Client: My target is a CBS domain-containing protein from unclassified Chloroflexota, possibly just one domain of it.

Target sequence: MPAVVRDTRTVEQVMSGQFAFCFPSTGLAQAARMMAQNRVIELPVIVDQRCLGYVSYLDILQRYVKAQLDARAADLVRTPLPEVRPDLPLADGVALLRESGRQLVLVTTSAGMPLGALTVRDVSRAMAAAA

Starting minibinder, 79 residues: QEYTEEEREEQNIGKNIYYTYKRTGSARKTYEMAKKVFGEDSPVIKDGLNPDNLSDEELEEKIKELAEKGKVLYEKELQ

The predicted pose of the binder on its target:
Amino acid sequence: MPAVVRDTRTVEQVMSGQFAFCFPSTGLAQAARMMAQNRVIELPVIVDQRCLGYVSYLDILQRYVKAQLDARAADLVRTPLPEVRPDLPLADGVALLRESGRQLVLVTTSAGMPLGALTVRDVSRAMAAAA
Amino acid sequence: QEYTEEEREEQNIGKNIYYTYKRTGSARKTYEMAKKVFGEDSPVIKDGLNPDNLSDEELEEKIKELAEKGKVLYEKELQ
């Protein structure tokens, strides 16, 4: 493994500060459109400056198959969605994405307020720029 | 009070605008979020807003208006 290029960036230097999220009351059709528009398959559910978890696109598709689209994001919330501090080294953020199997981790303040999201796409873009 | 699904969707966009404006303190970032995240559903697109044609003050006033509507709806839901 080459040690010539050591990435010293933090998560906040790579993350998306403007990211898609929804509320517990968000309808599944709207959540699905948001996911399609933003090319994401997992969508954070946030209320009162705290993350409750995420909604999976596959769970929404299962509700479509069953014609159960009256549900809201709160009915499908999965936990946990990992949270990290903005000063975490990027390499540790990447490891967390891999270990959790999530498509994103949230970046939060010490008080738990969401600042942004570190996605697999963010990491890919950052690696391409370094080349 | 009972709302149509379309009205509920617009309410949730408003709450997202409120939250993003509260979180960032920036009308420009909130406009960019709304355009990126909601595209054609965004009130900033539906209302024909073009930030290139608005001063920073005009954009700030419009985003604050949308955010204030969203704040009211958000606070009612928490009750």

Where does the binder sit?

Consultant: On the target's loop from Q18 to T26, the helix carrying Q30, R33 and M34, and a neighbouring patch around D48. All structures and outcomes here are computed predictions, with no binding measurements behind them.

Client: Would E9T likely compromise the binder's hold on the target?

Consultant: Yes, the predicted hold weakens. In the binder's first helix, E9 lies against target Q30 and forms a salt bridge with target R33. Threonine still contacts Q30 but has no charge to pair with R33, which probably explains the loss. E9 stays.

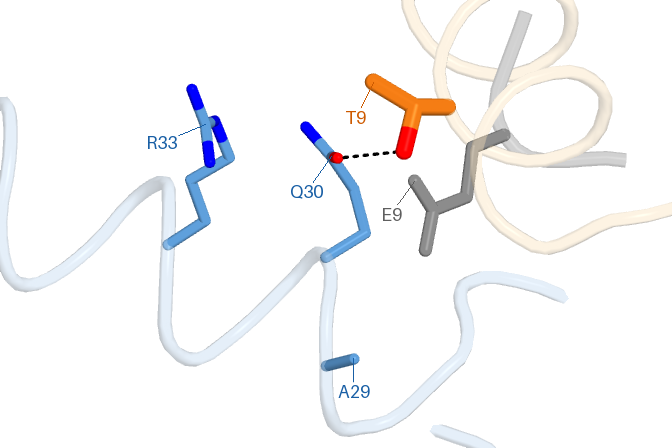
E9T beside target A29, Q30 and R33, with the old side chain gray, the new one orange and target residues blue. These views use one predicted model apiece and draw its polar contacts as dashes; the text counts only contacts that most of the models share.

Client: Is binding impaired by M33Y?

Consultant: Not at all; predicted binding is enhanced. The methionine, in the binder's second helix, only grazes target Q18, whereas tyrosine rests against both Q18 and F21. Its broad ring seems to cover this loop better. This variant becomes the best design so far.

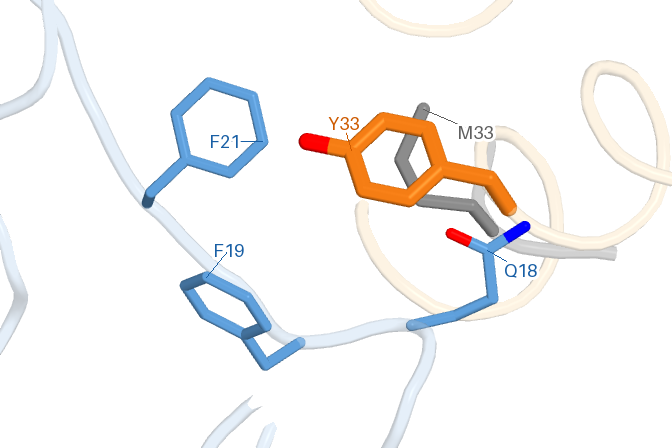
M33Y with target Q18, F19 and F21.

Client: Should I expect K29L to leave binding intact, or change it?

Consultant: Expect a change, much for the worse. The second helix's K29 has a backbone hydrogen bond to target Q18, while leucine makes no lasting contact. Binder R23 also loses Q18, and binder N16 loses target F21, so the hold along that loop may loosen. K29 stays.

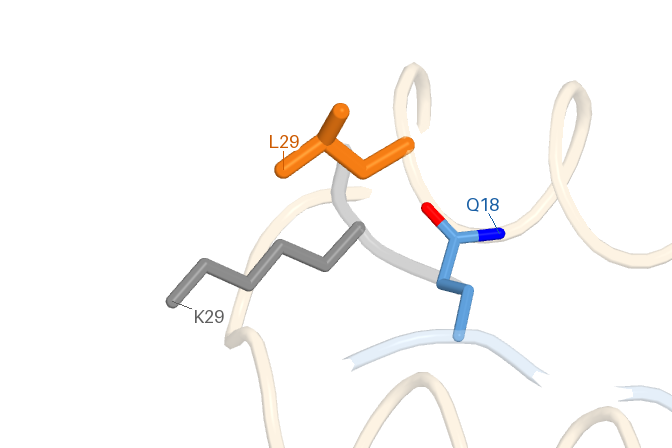
K29L with target Q18.

Client: Pick the word for the N12M variant's binding: stronger or weaker?

Consultant: Weaker, as modelled. In the first helix, N12 hydrogen-bonds to target S25 and touches T26. Methionine leans on target Q30 and M34 instead, while binder E9 loses Q30 and binder E5 loses its salt bridge to target R72. A long nonpolar chain seems ill suited to this polar spot.

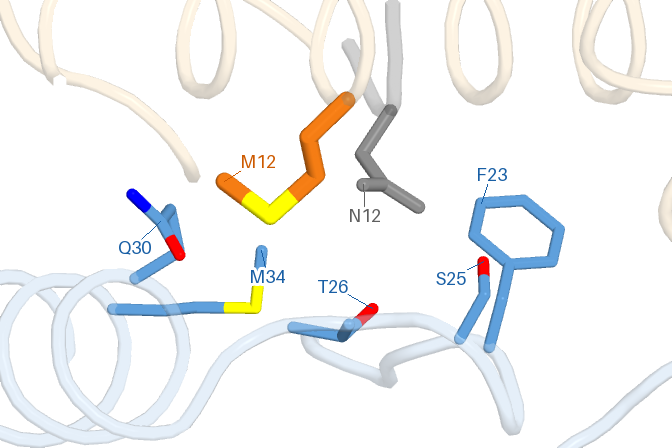
N12M with target S25, T26, Q30 and M34.

Client: Would N16H strengthen the binder's grip?

Consultant: Yes, it strengthens the predicted grip. Both side chains sit on the first helix against target F21 and F23, so the contacts alone don't explain the gain. Histidine's small ring may fit those aromatic rings more snugly. N16H joins M33Y in the best design so far.

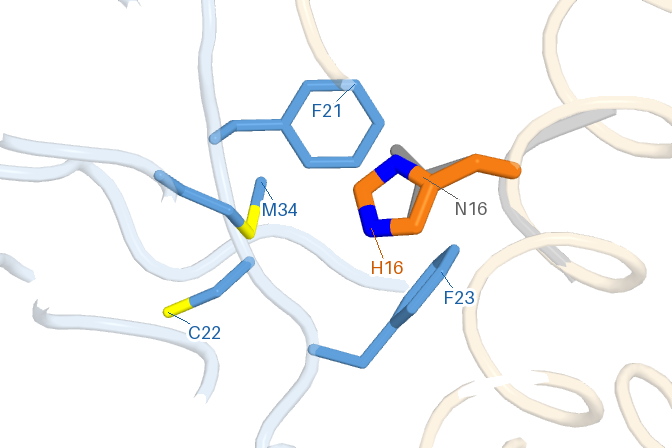
N16H with target F21, C22, F23 and M34.

Client: Y74L: keep or toss, binding-wise?

Consultant: Toss; predicted binding worsens sharply. From the binder's third helix, Y74 presses on target F23 and hydrogen-bonds to the backbone of target D48. Leucine retains F23 but cannot supply that bond, and binder E77 loses contacts with target F23, P24 and S25.

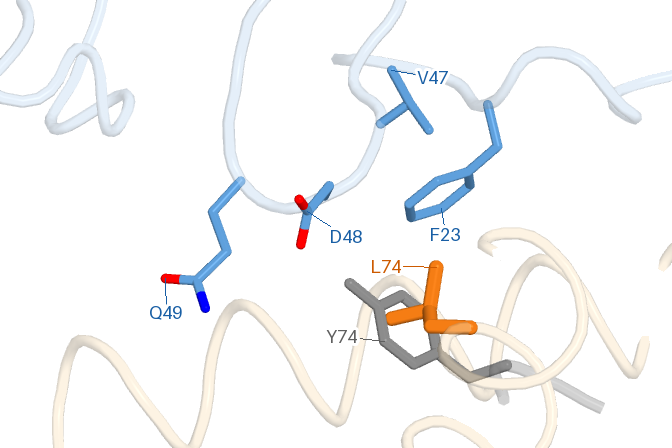
Y74L with target F23, V47, D48 and Q49.

Client: Is E2K likely to compromise the hold?

Consultant: Unlikely; the modelled hold stays about the same. Neither residue makes a stable target contact from this loop at the binder's start, which may be why reversing the charge matters little. The change isn't carried forward.

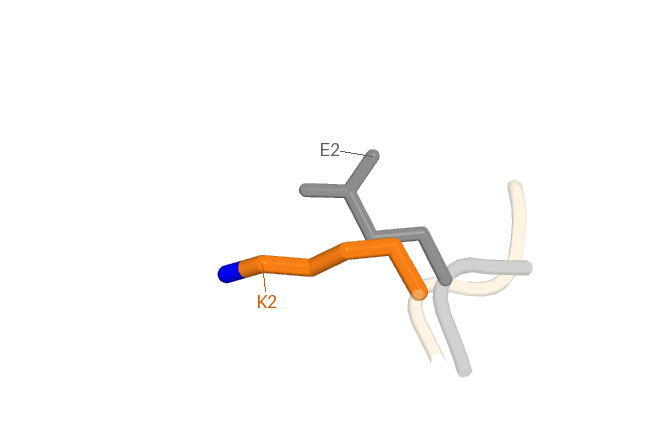
E2K, with no target residue near enough to draw.

Client: Does Y74K impair binding?

Consultant: Yes, severely, in the prediction. Lysine might look like a partner for target D48, but it settles on nothing. Both of the tyrosine's contacts disappear, as does binder L78's contact with D48. Y74 stays.

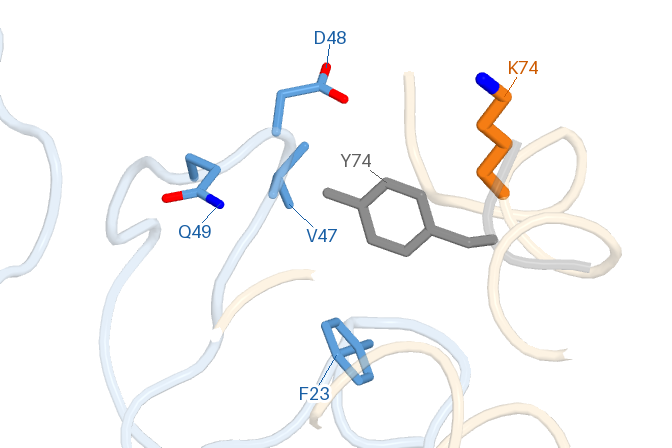
Y74K with target F23, V47, D48 and Q49.

Client: Does Y33Q leave binding intact, or change it?

Consultant: It changes predicted binding for the worse. Glutamine still touches target Q18 and even adds a hydrogen bond to the backbone of target F19. That bond apparently doesn't make up for the ring's broad surface, so Y33 stays.

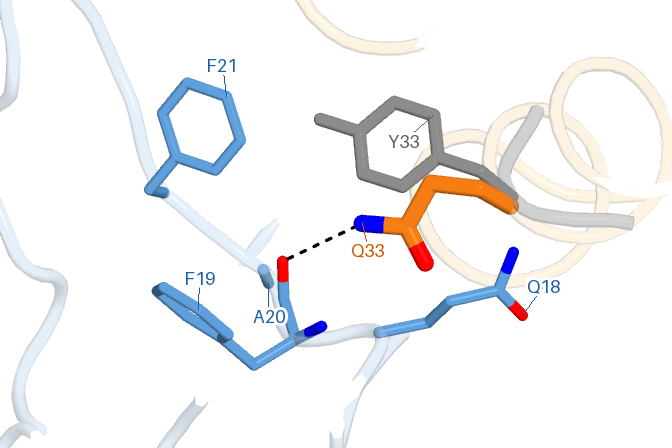
Y33Q with target Q18, F19, A20 and F21.

Client: Stronger or weaker with N12D, I45L and E65K together?

Consultant: Stronger, by prediction. Binder N12 hydrogen-bonds to target S25 and Q30 at this point; aspartate bonds to T26 and Q30 and nestles against both. Binder positions 45, in a loop, and 65, in the third helix, have no lasting target contact before or after. N12D is the change at the interface, but its share can't be separated. All three enter the best design so far.

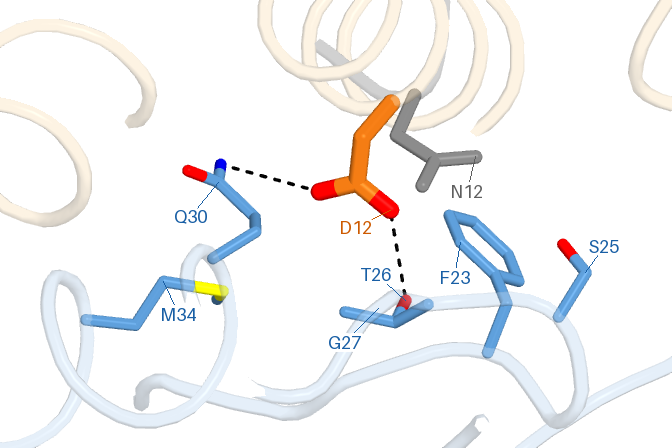
N12D with target S25, T26 and Q30.

Client: Would L78V tighten the grip?

Consultant: No, computed binding stays roughly where it is. Near the end of the third helix, leucine touches target D48, and valine touches both V47 and D48. The extra contact brings no clear benefit, and L78 remains.

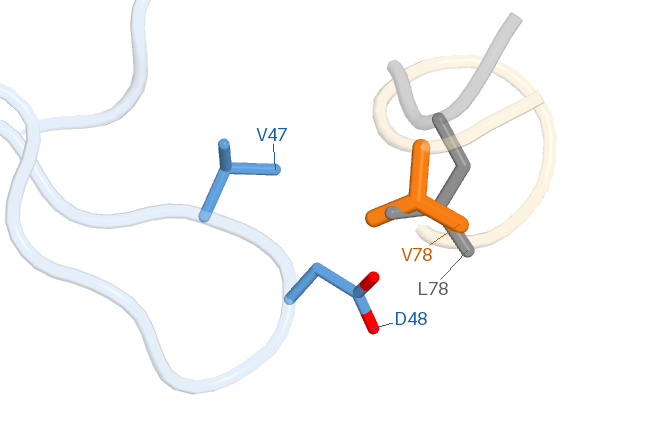
L78V with target V47 and D48.

Client: Keep or toss R8L?

Consultant: Either; predicted binding is essentially unaffected. R8, in the first helix, puts a positive charge near target R72. Leucine removes it without making a contact, which suggests the repulsion costs little. R8 is retained.

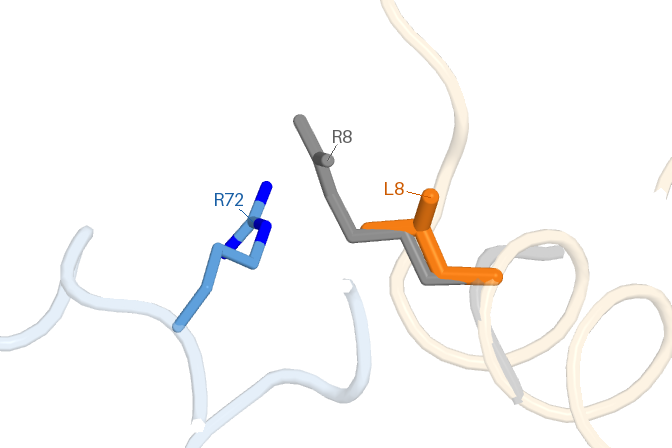
R8L with target R72.

Client: Would Y19M, K35G and F38Y together compromise the hold?

Consultant: Yes, the expected hold is far weaker. In the first helix, methionine trades Y19's contact with target F21 for F23. In the second, position 38 still meets target M34 and position 35 still only brushes Q37. Binder D12 also loses target Q30. The missing ring, glycine's tendency to destabilize helices or the added hydroxyl could each contribute. None is kept.

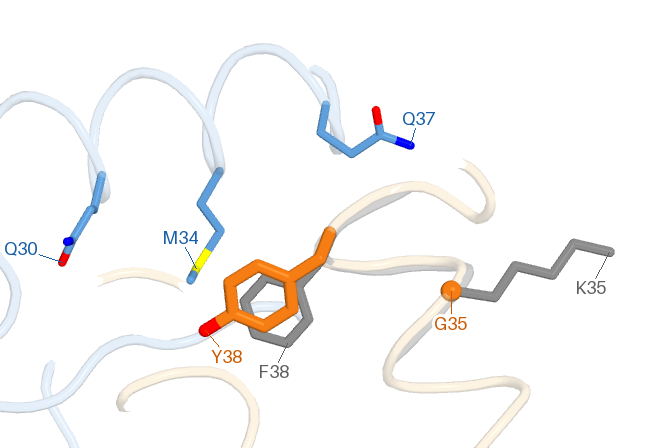
F38Y and K35G with target Q30, M34 and Q37.

Client: Is binding impaired by K29E?

Consultant: No, it's preserved in the model. Binder K29 now only skims target Q18, and glutamate does likewise. Positive charge seems unnecessary, so leucine's trouble here may be its nonpolar character, though that comparison involves an earlier design. K29 remains.

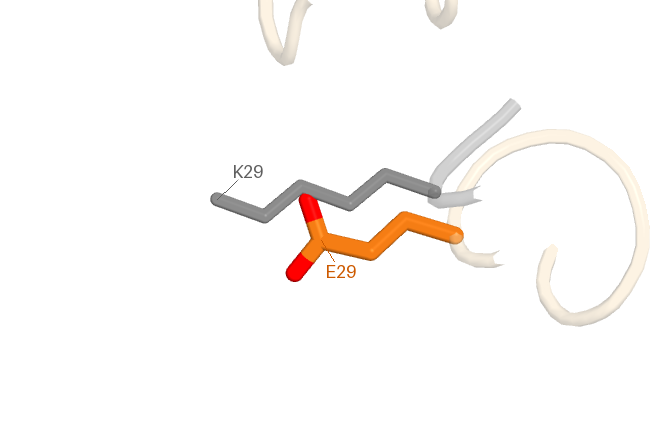
K29E, with no target residue near enough to draw.

Client: Should I expect E77D to preserve binding, or change it?

Consultant: Expect it to worsen. From the third helix, E77 lies along target F23, P24 and S25, hydrogen-bonding to both the backbone and side chain of S25. Aspartate retains only the side-chain bond. With the charge unchanged, shorter reach is the likely cause. E77 stays.

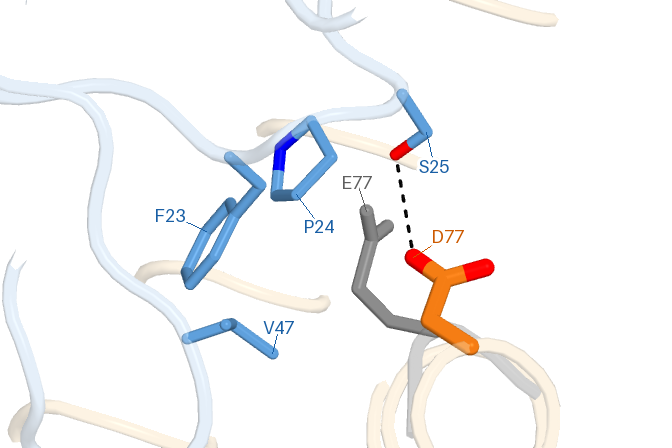
E77D with target F23, P24, S25 and V47.

Client: Which word fits the F38L variant's binding, stronger or weaker?

Consultant: Weaker, as computed. Binder F38 rests on target M34, while leucine scarcely reaches M34 or Q37. Hydrogen bonds from binder D12 to target Q30 and binder K36 to target Q18 also go. Aromatic rings pair well with methionine, and leucine is probably too small to substitute. F38 stays.

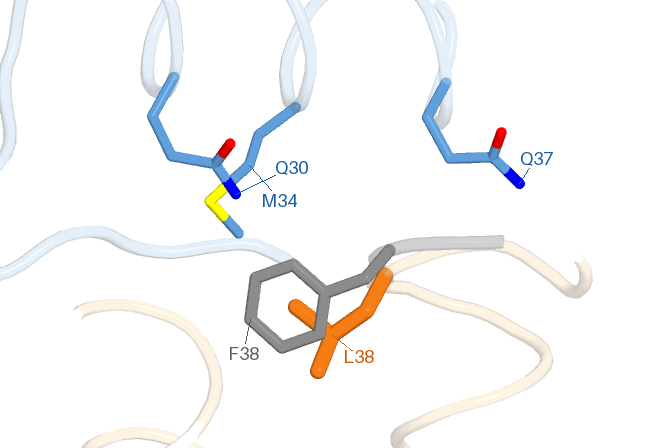
F38L with target Q30, M34 and Q37.

Client: Would Y74R strengthen the grip?

Consultant: No, it greatly weakens the predicted grip. Arginine forms a salt bridge with target D48 but gives up the bond to its backbone and the contact with target F23, which binder H16 also loses. As with leucine and lysine, what seems to be missing is a ring and a hydrogen bond together. Y74 stays.

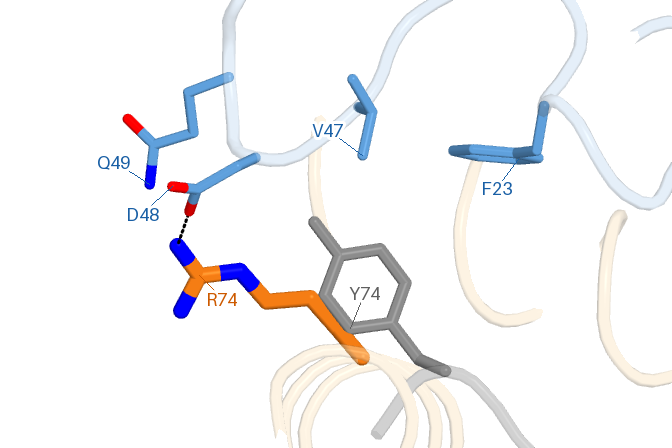
Y74R with target F23, V47, D48 and Q49.

Client: H16Y: keep or toss?

Consultant: Toss; modelled binding worsens. Binder H16 now hydrogen-bonds to the backbone of target F21 as well as touching F21 and F23. Tyrosine bonds to the F19 backbone instead and loses F23, while binder E9 loses its salt bridge to target R33. The larger ring may shift the first helix.

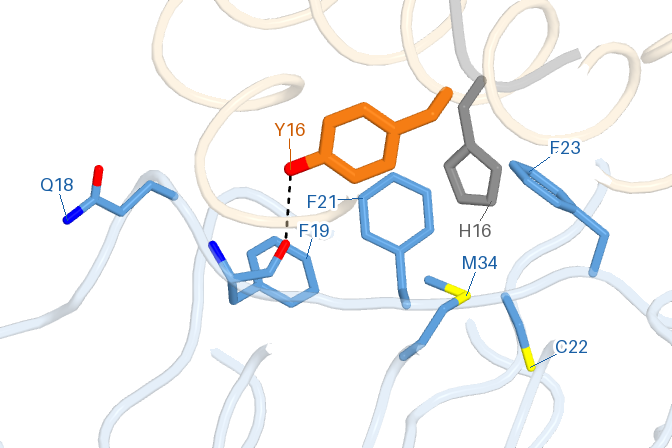
H16Y with target F19, F21 and F23.

Client: Would D12T likely compromise the hold?

Consultant: Yes, the predicted hold suffers. Threonine keeps a hydrogen bond to target Q30 but loses the bond to T26 and the close fit against both. Aspartate's shape or charge seems to suit this spot better, so D12 stays.

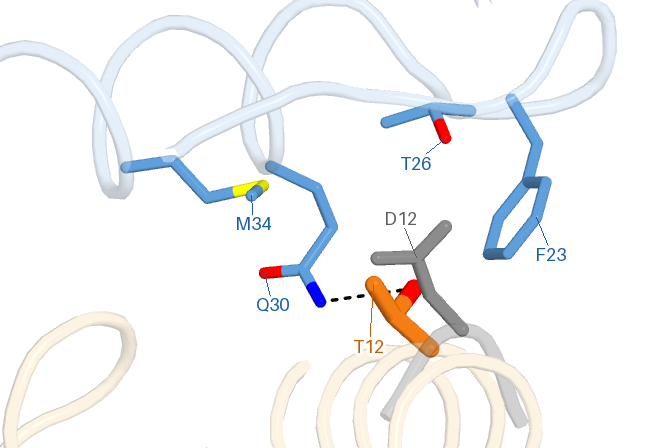
D12T with target F23, T26, Q30 and M34.

Client: Which design is best overall?

Consultant: The one carrying M33Y, N16H, N12D, I45L and E65K. It is predicted to bind far better than the start, and its interface is modelled with confidence.

Final sequence: QEYTEEEREEQDIGKHIYYTYKRTGSARKTYEYAKKVFGEDSPVLKDGLNPDNLSDEELEEKIKKLAEKGKVLYEKELQ

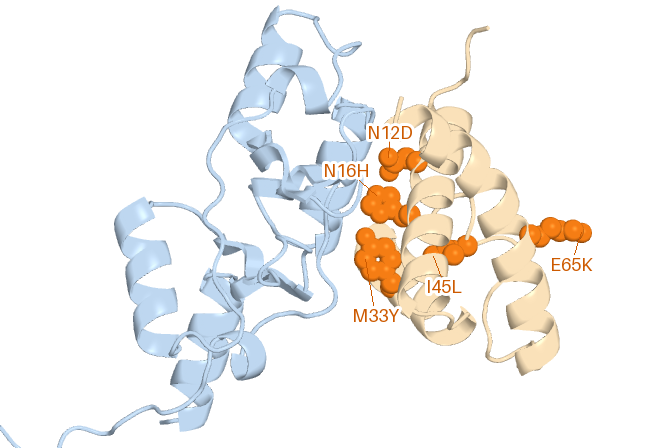
The final complex, with the target pale blue, the binder pale orange and the side chains that differ from the start as orange spheres.

Client: What does this target want from a binder?

Consultant: The predictions favor rings against the target's F21, F23 and M34: on the binder, a compact histidine at 16, phenylalanine at 38 and especially tyrosine at 74, which also bonds to the backbone of target D48. Binder Y33 covers target Q18, and binder Y19 meets F21, though its individual worth is untested. Around these, they favor acidic binder residues of suitable length: E9 for target R33, D12 for T26 and Q30, and E77 for F23 through S25.

Binder positions 2, 8 and 78 tolerate the changes tried, and 29 accepts glutamate. The predictions argue against leucine at 29, methionine or threonine at 12, a bulkier ring at 16, a shorter chain at 77, and giving up the ring at 33, 38 or 74, even for a new hydrogen bond or salt bridge.